These notes concern a bacterial protein containing a polymerase nucleotidyl transferase domain, a fold whose relatives attach nucleotides to other molecules. The sequence used may have been one domain of a larger protein.

Target: MTAEPKVPSRATAGGEAPVPTPAEDPAAILAEQQALQAEADEAVGDLGLAGLLAKCGEPVRVGSSALGLMVRRDIDITVVCPDLGAGAPKAVADIGAALAVHDRVRQVRFRDDTGHWNTDPMYPDGLYLGVEYRSAAGREWTLDIWFVDEPDRQPDLAHVRALPPRLTDAHRVRILRIKRALAARPGDGTPGYDVYRAVLDHEVTTPEEFDAWRTGTAG

The site combined three kinds of surface. A target helix offered small, greasy residues: Ala93, Ala97, Ala100 and Val101. Beside it ran a strand from Arg106 to Asp113, with an exposed edge and the side chains of Arg109, Phe110 and Arg111. Beyond lay a loop containing Trp117 and an acidic patch containing Glu132 and Asp144.

The binder was a 63-residue miniprotein.

Starting design: LSISTEKLRFTIAPDDDGRDSRNPGNPVLVFERNEDNDEEASDEEIEEIKKEYPKEAEILLSL

In silico complex, binder last:
């Protein structure tokens, strides 16, 4: 998860809720994810993010759009910087300003979550850009971009290295079913990694099993 | 609290969007295209922003 737990507020405002589909059609579930993935890749390219973010560090796709486990139009990127020193806030804000003039960007938010502003011990200090993007097809996207100089403390970077070799298509279908069910619940802020762990480590297979697993074992 | 240039409108506000917020009240700089007719901030408004949000004002005025 990028720096903080994501709440599904954008999915309810910008993305359409999934139309209920038969729960037993794995091919449709995988195809829907692949379509979201293609849209995500187009958005990153349209915004020229590789070139812009390289000014500050090495950009790394993270989260569901890097893992191929998307159920929402959210993109997460971690930029590994050499140093978040005194010049870094201006450099990141310059990137935000460059993004904000793009025809399809509706808003960019910059936040400094370093020092006392970082109250979550699970994540490193970071600088943040939140981008609201409306694609050429008219679909609303949120991009969360974090700039960090302690990459070993960033769990999202570890996840994108560790999880792909473990994921089969059967795992992906189970994860996507569970994530789609959670996304349909207003205000459910469950981190995607909790779902991945439940499926990969605890052999959870259904949304009902996930609910039982997280309330019974919490773990 | 807003400052405008020809192309961009900048707003400084406490973080209240709920998206990935770690500490309510952490100042957020919001950048949007300047659609039309936004008034430039007066010297008095700029000094008020510098007083209330000194770090954010320094960033914005350097852009």
């Amino acid at each position: 998860m990028t720096a903080e737990p994501k709440v599904p507020s954008r999915a309810t405002a910008g993305g359409e809720a999934p139309v209920p589909t038969p729960a037993e059609d794995p091919a449709a579930i995988l195809a829907e994810q692949q379509a979201l993935q293609a849209e995500a890749d187009e958005a990153v390219g349209d915004l020229g993010l590789a070139g812009l973010l390289a000014k500050c560090g090495e950009p790394v796709r993270v989260g569901s759009s890097a893992l191929g486990l998307m159920v929402r139009r959210d993109i997460d990127i971690t930029v590994v910087c050499p140093d978040l020193g005194a010049g870094a806030p201006k450099a990141v804000a310059d990137i935000g300003a460059a993004l904000a003039v793009h025809d399809r960007v509706r808003q960019v938010r910059f936040r400094d979550d370093t020092g006392h502003w970082n109250t979550d011990p699970m994540y490193p200090d970071g600088l943040y850009l939140g981008v609201e993007y409306r694609s050429a097809a008219g679909r609303e996207w949120t991009l969360d971009i974090w700039f960090v100089d302690e990459p070993d403390r960033q769990p999202d970077l570890a996840h994108v290295r560790a999880l792909p070799p473990r994921l089969t298509d059967a795992h992906r279908v189970r994860i996507l079913r569970i994530k789609r069910a959670l996304a349909a619940r207003p205000g459910d802020g469950t981190p995607g990694y909790d779902v991945y762990r439940a499926v990969l480590d605890h052999e959870v297979t259904t949304p009902e099993e996930f609910d039982a697993w997280r309330t019974g074992t919490a773990g | 609290l807003s400052i405008s240039t020809e192309k961009l409108r900048f707003t400084i506000a406490p973080d209240d969007d709920g998206r990935d917020s770690r500490n309510p009240g952490n100042p957020v700089l919001v950048f949007e295209r300047n659609e039309d007719n936004d008034e430039e901030a007066s010297d008095e408004e700029i000094e008020e922003i510098k007083k209330e949000y000194p770090k954010e004002a320094e960033i914005l005025l350097s852009l």

In its modelled pose, binder residues Leu29 and Phe31 paired through their backbones with the target's Phe110 and Val108, extending the target's sheet. Binder Leu8 and Phe31 covered the helix's alanines, binder Asp15 faced Arg109 and Arg111, and binder Arg19 faced Asp144. All structures and binding outcomes here were computed by a model, not measured at the bench.

Each variant was compared with the incumbent, the best design up to that point.

## Variant 1: p.Asp20Gly and p.Arg33Pro

Predicted binding to the target stayed level with both substitutions in place, so the incumbent was kept. Asp20, in a binder loop, had made a backbone hydrogen bond to the target's Arg111; Gly20 kept only a loose contact there. Arg33, on the binder's pairing strand, had lain against Val101 and Asp103 and hydrogen-bonded to the backbone of His102 and Val105. Pro33 could not replace those side-chain bonds. The contacts did not explain why the loss cost so little.

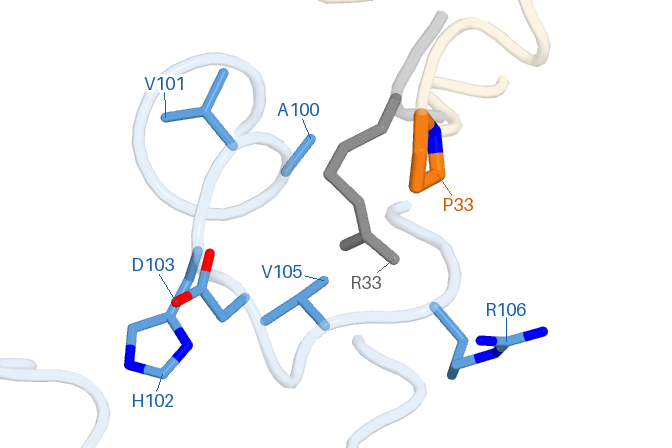
p.Arg33Pro at the binder's strand, old side chain gray and new one orange, with the target's Ala100, Val101, His102, Asp103, Val105 and Arg106 in blue. Throughout, dashed lines are the polar contacts of just the one model drawn; the discussion ignores those that don't recur across predictions.

## Variant 2: p.Arg22Glu and p.Leu29Tyr

With this pair, the binder was predicted to bind the target worse, and the incumbent stayed. Arg22, in a binder loop, had rested against the target's Asp113 and Trp146 and made a backbone hydrogen bond to Thr119. Glu22 lost all of these, and its negative charge was probably a poor match for Asp113. Tyr29, mid-strand, kept Leu29's backbone pairing and side-chain contact with Phe110. Because the substitutions came together, the blame could not be divided.

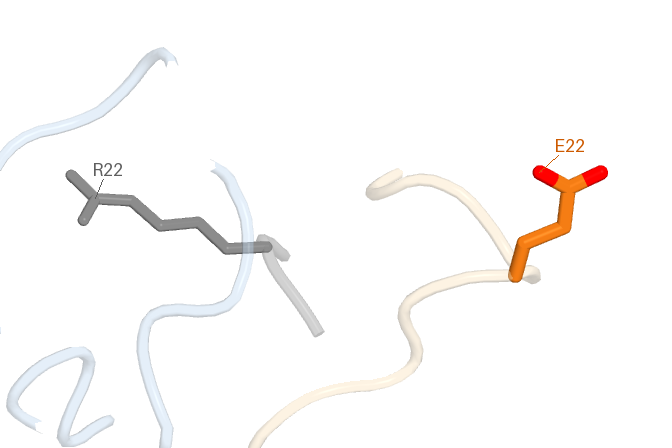
p.Arg22Glu, with the old binder laid onto the new pose; no target residue was close enough to be drawn.

## Variant 3: p.Asp20Arg

Relative to the incumbent, this substitution made the binder a predicted equivalent, and it was not carried forward. Asp20's backbone hydrogen bond to the target's Arg111 disappeared, while Arg20 formed a salt bridge with Glu132. The new pairing of opposite charges may have offset the lost bond.

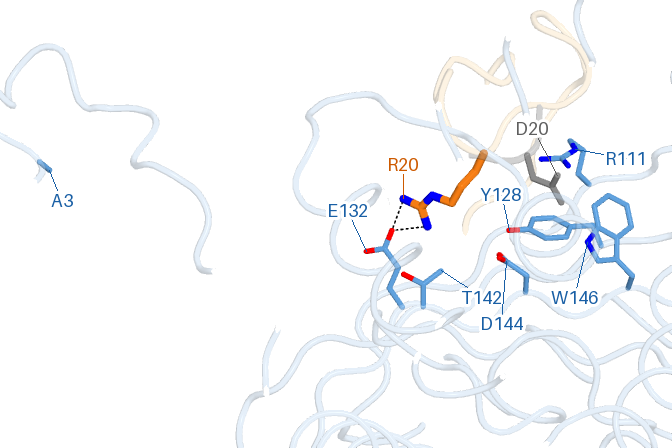
p.Asp20Arg in the binder loop, with the target's Ala3, Arg111, Tyr128, Glu132, Thr142, Asp144 and Trp146.

## Variant 4: p.Pro27Lys and p.Glu32Gln

Binding was evaluated for this pair, which was predicted neither to help nor to hurt; the incumbent stayed. Pro27, at the start of the pairing strand, had sat against the target's Trp117. Lys27 left it for a slight contact with Phe110 and Arg111, although the binder's Lys55 moved onto Trp117. Farther along the strand, Gln32 still lay against Gln107 but lost Glu32's hydrogen bond to it. Lys55's arrival may have covered for the missing proline.

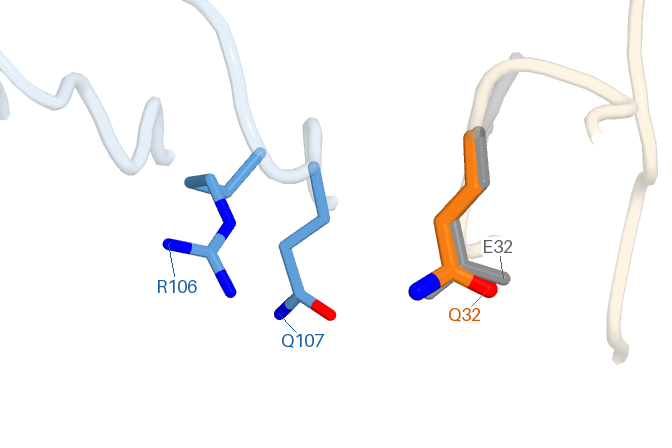
p.Glu32Gln on the binder's strand, with the target's Arg106 and Gln107.

## Variant 5: p.Arg19Lys and p.Glu32Arg

Predicted binding to the target again held level, and the incumbent was unchanged. Arg19, in a binder loop, had touched the target's Thr142 and formed a salt bridge with Asp144; Lys19 reached neither. Arg32 kept the contact with Gln107 without Glu32's hydrogen bond. Lys19 did preserve the positive charge facing an acidic patch, which may have softened the loss.

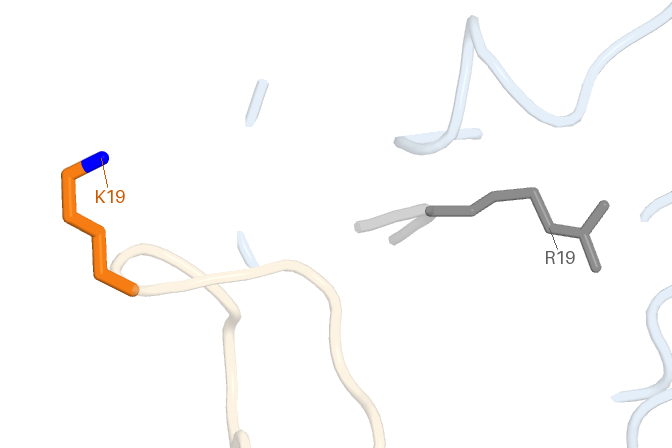
p.Arg19Lys, with the old binder laid onto the new pose; no target residue was close enough to be drawn.

## Variant 6: p.Ile59Val

With this substitution, the binder was predicted to bind the target equally well, so the incumbent stayed. Ile59, on the binder's helix, had touched the target's Pro89 and Phe110. The shorter Val59 kept Phe110 and gave up Pro89. Both side chains were greasy, so the change in character was small.

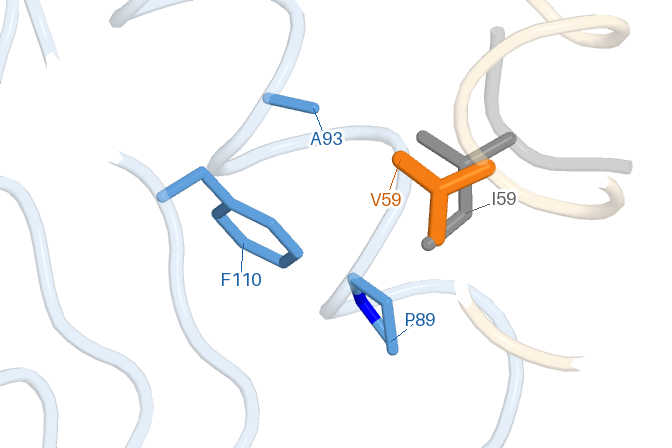
p.Ile59Val on the binder's helix, with the target's Pro89, Ala93 and Phe110.

## Variant 7: p.Leu8Phe and p.Thr11Glu

Relative to the incumbent, this pair made the binder a better predicted binder of the target, and the design became the new incumbent. Phe8, on a binder strand, covered the same target residues as Leu8 had: Ala97, Ala100 and Val101. Its larger surface may have filled that greasy patch more fully. Position 11 had no lasting contact with the target before or after. Binder Arg33 also gained a hydrogen bond to the backbone of Ala100. The two substitutions were never separated, so neither earned sole credit.

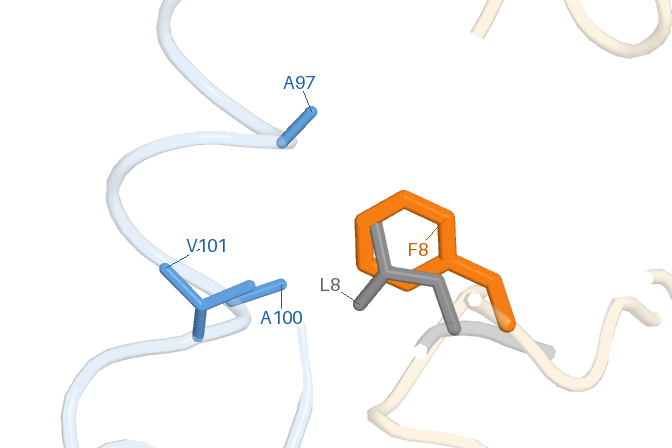
p.Leu8Phe on the binder's strand, with the target's Ala97, Ala100 and Val101.

## Variant 8: p.Leu29Phe

Binding was evaluated for this single substitution, which was predicted to hurt it badly; the incumbent stayed. Phe29 kept both the backbone pairing with the target's Phe110 and the side-chain contact with it. The listed contacts therefore explained little. The bulkier ring may simply have fitted poorly.

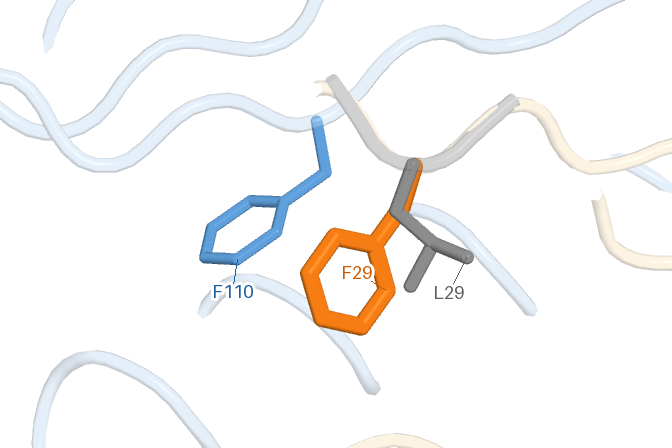
p.Leu29Phe in the middle of the binder's strand, with the target's Phe110.

## Variant 9: p.Leu1Met, p.Asn37Asp and p.Tyr53Phe

Predicted binding to the target rose with these three substitutions, and the design became the new incumbent. None of the three positions, at the binder's first strand, a loop and the helix, had lasting target contact before or after. The changes appeared elsewhere: binder Asp16 formed salt bridges with Arg109 and Arg111, while Asp15 lost its bridge to Arg111. Those new charge pairs may have helped, but the contacts did not show which substitution mattered.

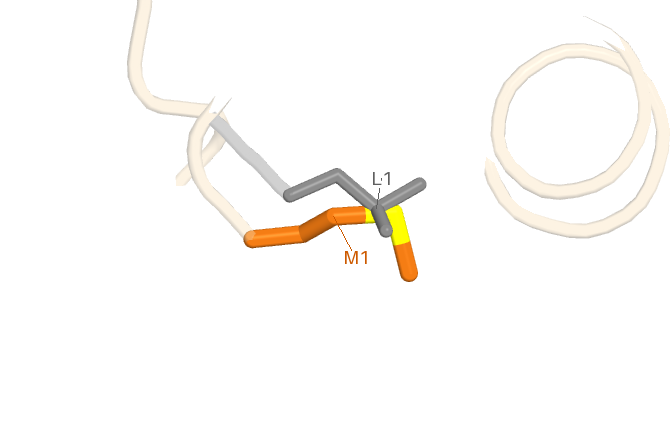
p.Leu1Met at the start of the binder; no target residue was close enough to be drawn.

## Variant 10: p.Phe8Leu, p.Asp16Thr and p.Val30Ile

With this trio, the binder was predicted to bind the target far worse, and the incumbent stayed. Leu8, restored to its original identity, still covered the target's Ala97, Ala100 and Val101. Thr16, in a loop, had no charge to replace Asp16's bridges to Arg109 and Arg111, although Asp15 recovered one to Arg111. On the pairing strand, Ile30 kept Gln107 but lost Val30's contact with Arg109. The lost acid was one plausible contributor among three changes.

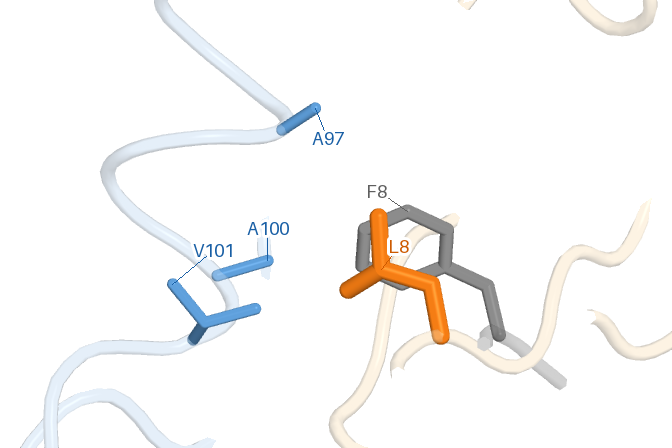
p.Phe8Leu on the binder's strand, with the target's Ala97, Ala100 and Val101.

## Variant 11: p.Asn26Val

Relative to the incumbent, this substitution made the binder a predicted equivalent, and it was not kept. Asn26, at the start of the pairing strand, had hydrogen-bonded to the target's Asp113 and to the backbone of Asp112. Val26 could form neither bond through its side chain, but it stayed against Arg111 and Trp117. Salt bridges from binder Asp15 to Arg111 and Lys55 to Asp112 appeared as Asp16's bridges vanished, which may have balanced the account.

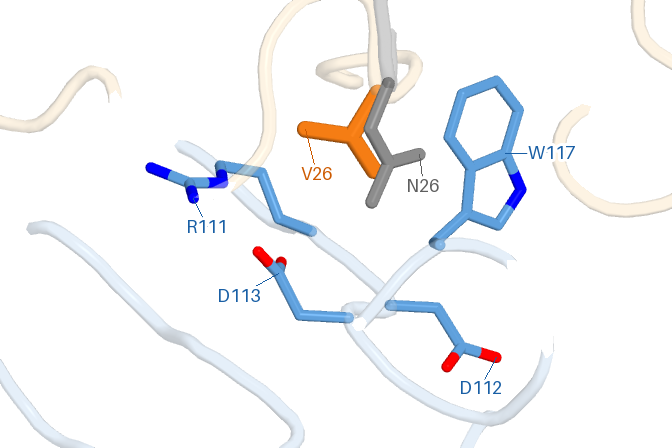
p.Asn26Val at the start of the binder's strand, with the target's Arg111, Asp112, Asp113 and Trp117.

## Variant 12: p.Gly25Leu

Binding was evaluated for this substitution, which was predicted neither to help nor to hurt; the incumbent stayed. Gly25, beside the binder's loop, had only grazed the target's Trp117, and Leu25 did no more. The added greasy bulk probably gained nothing because it found no new surface to cover.

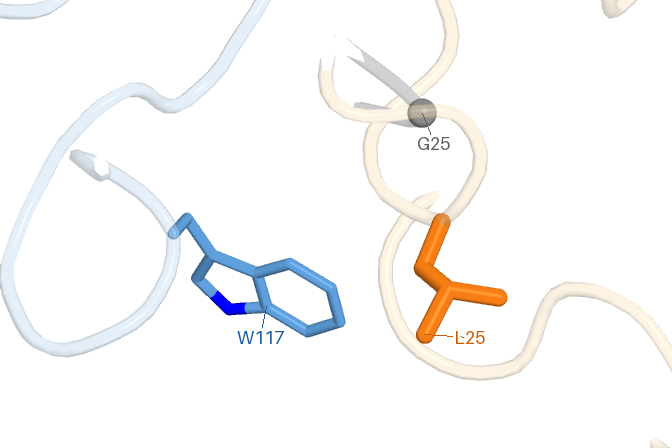
p.Gly25Leu near the binder's loop, with the target's Trp117.

## Variant 13: p.Leu29Phe and p.Phe31Tyr

Predicted binding to the target dropped sharply with this pair, and the incumbent stayed. Phe29 again kept its pairing and contact with the target's Phe110. Tyr31 held Phe31's place against Gly96, Ala97, Ala100 and Val108, and added a hydrogen bond to the backbone of Ala93. Binder Asp16 lost its bridges to Arg109 and Arg111. Since p.Leu29Phe had already fared far worse alone, it was the likelier culprit; the effect of Tyr31 remained unknown.

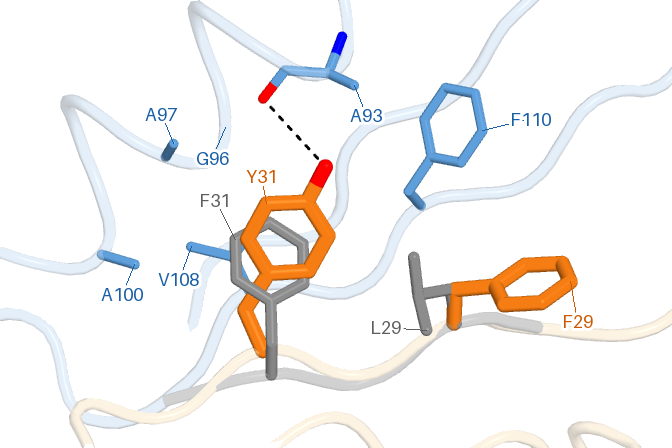
p.Phe31Tyr and p.Leu29Phe on the binder's strand, with the target's Ala93, Gly96, Ala97, Ala100, Val108 and Phe110.

## Variant 14: p.Arg19Ile, p.Pro27Glu and p.Val28Gln

With these three substitutions, the binder was predicted to bind the target worse, and the incumbent stayed. Arg19 had bridged the target's Glu132 and Asp144; Ile19 touched nothing. Glu27 gave up Pro27's contact with Trp117, and Gln28 stayed against Arg109 and Arg111. Losing the positive charge at 19 may have hurt, since Ile19, unlike the earlier Lys19, was neutral. The trio left that unproven.

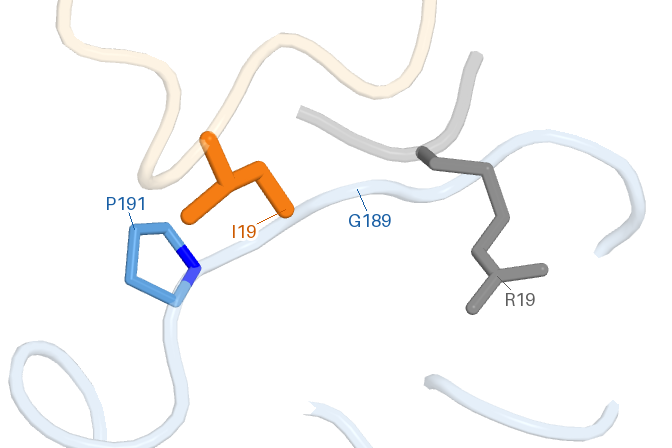
p.Arg19Ile, with the old binder laid onto the new pose and the target's Gly189 and Pro191 drawn.

## Variant 15: p.Pro54Leu

Relative to the incumbent, this substitution made the binder a better predicted binder of the target, and the design became the new incumbent. Pro54, on the binder's helix, had made no lasting contact. Leu54 settled against the target's Ala93, Asp94 and Ala97 as the whole pose shifted. Phe8 lost its contacts with the helix, while Asp15 regained bridges to Arg109 and Arg111. The greasy leucine probably suited the alanine-rich surface.

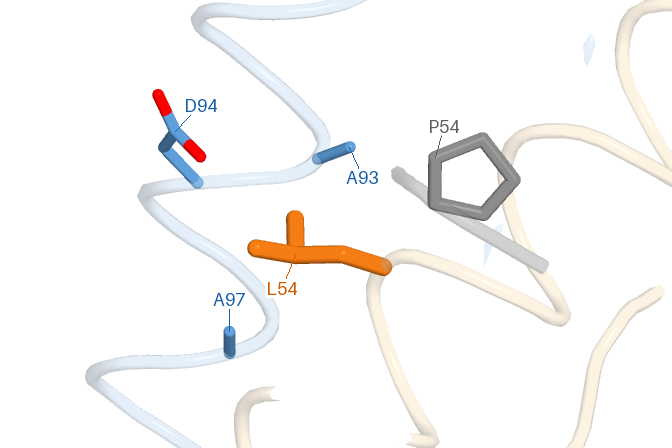
p.Pro54Leu on the binder's helix, with the old binder laid onto the new pose and the target's Ala93, Asp94 and Ala97.

## The final design

The last incumbent was the best of the series, and its predicted binding was far better than the starting design's. It carried p.Leu1Met, p.Leu8Phe, p.Thr11Glu, p.Asn37Asp, p.Tyr53Phe and p.Pro54Leu.

Final design: MSISTEKFRFEIAPDDDGRDSRNPGNPVLVFERNEDDDEEASDEEIEEIKKEFLKEAEILLSL

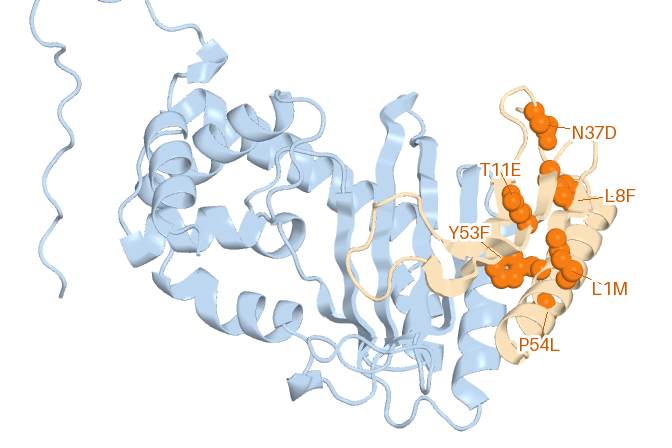
The whole final complex, target pale blue and binder pale orange, with the side chains that differ from the start shown as orange spheres.

## What this target wanted from a binder

The predictions favored a greasy helix face over the target's alanines. In the final model, binder Ile49, Lys50, Phe53 and Leu54 covered that helix, and only Leu54 had been shown to help by itself. Phe8 arrived in a successful pair, but it no longer touched the target in the final pose.

On the pairing strand, the predictions favored leucine at 29: phenylalanine alone fared far worse, and both pairs with an aromatic there also lost. Phe31 sat well against Ala100 and Val108, though its replacement was never tested alone.

Around the target's Arg109 and Arg111, acids at binder positions 15 to 17 were the natural match. The bridges moved among them, so no single acid was proven essential. Opposite Glu132 and Asp144, a positive side chain at 19 was the sensible choice: lysine was tolerated, whereas isoleucine appeared in a losing trio. An acid at 22 was best avoided, with the caution that it was tried only alongside Tyr29.

Positions 20, 25, 26 and 59 each tolerated a single substitution at no predicted cost, which left them as places to adjust other properties. Whether any of these designs truly bound remained a question for experiment.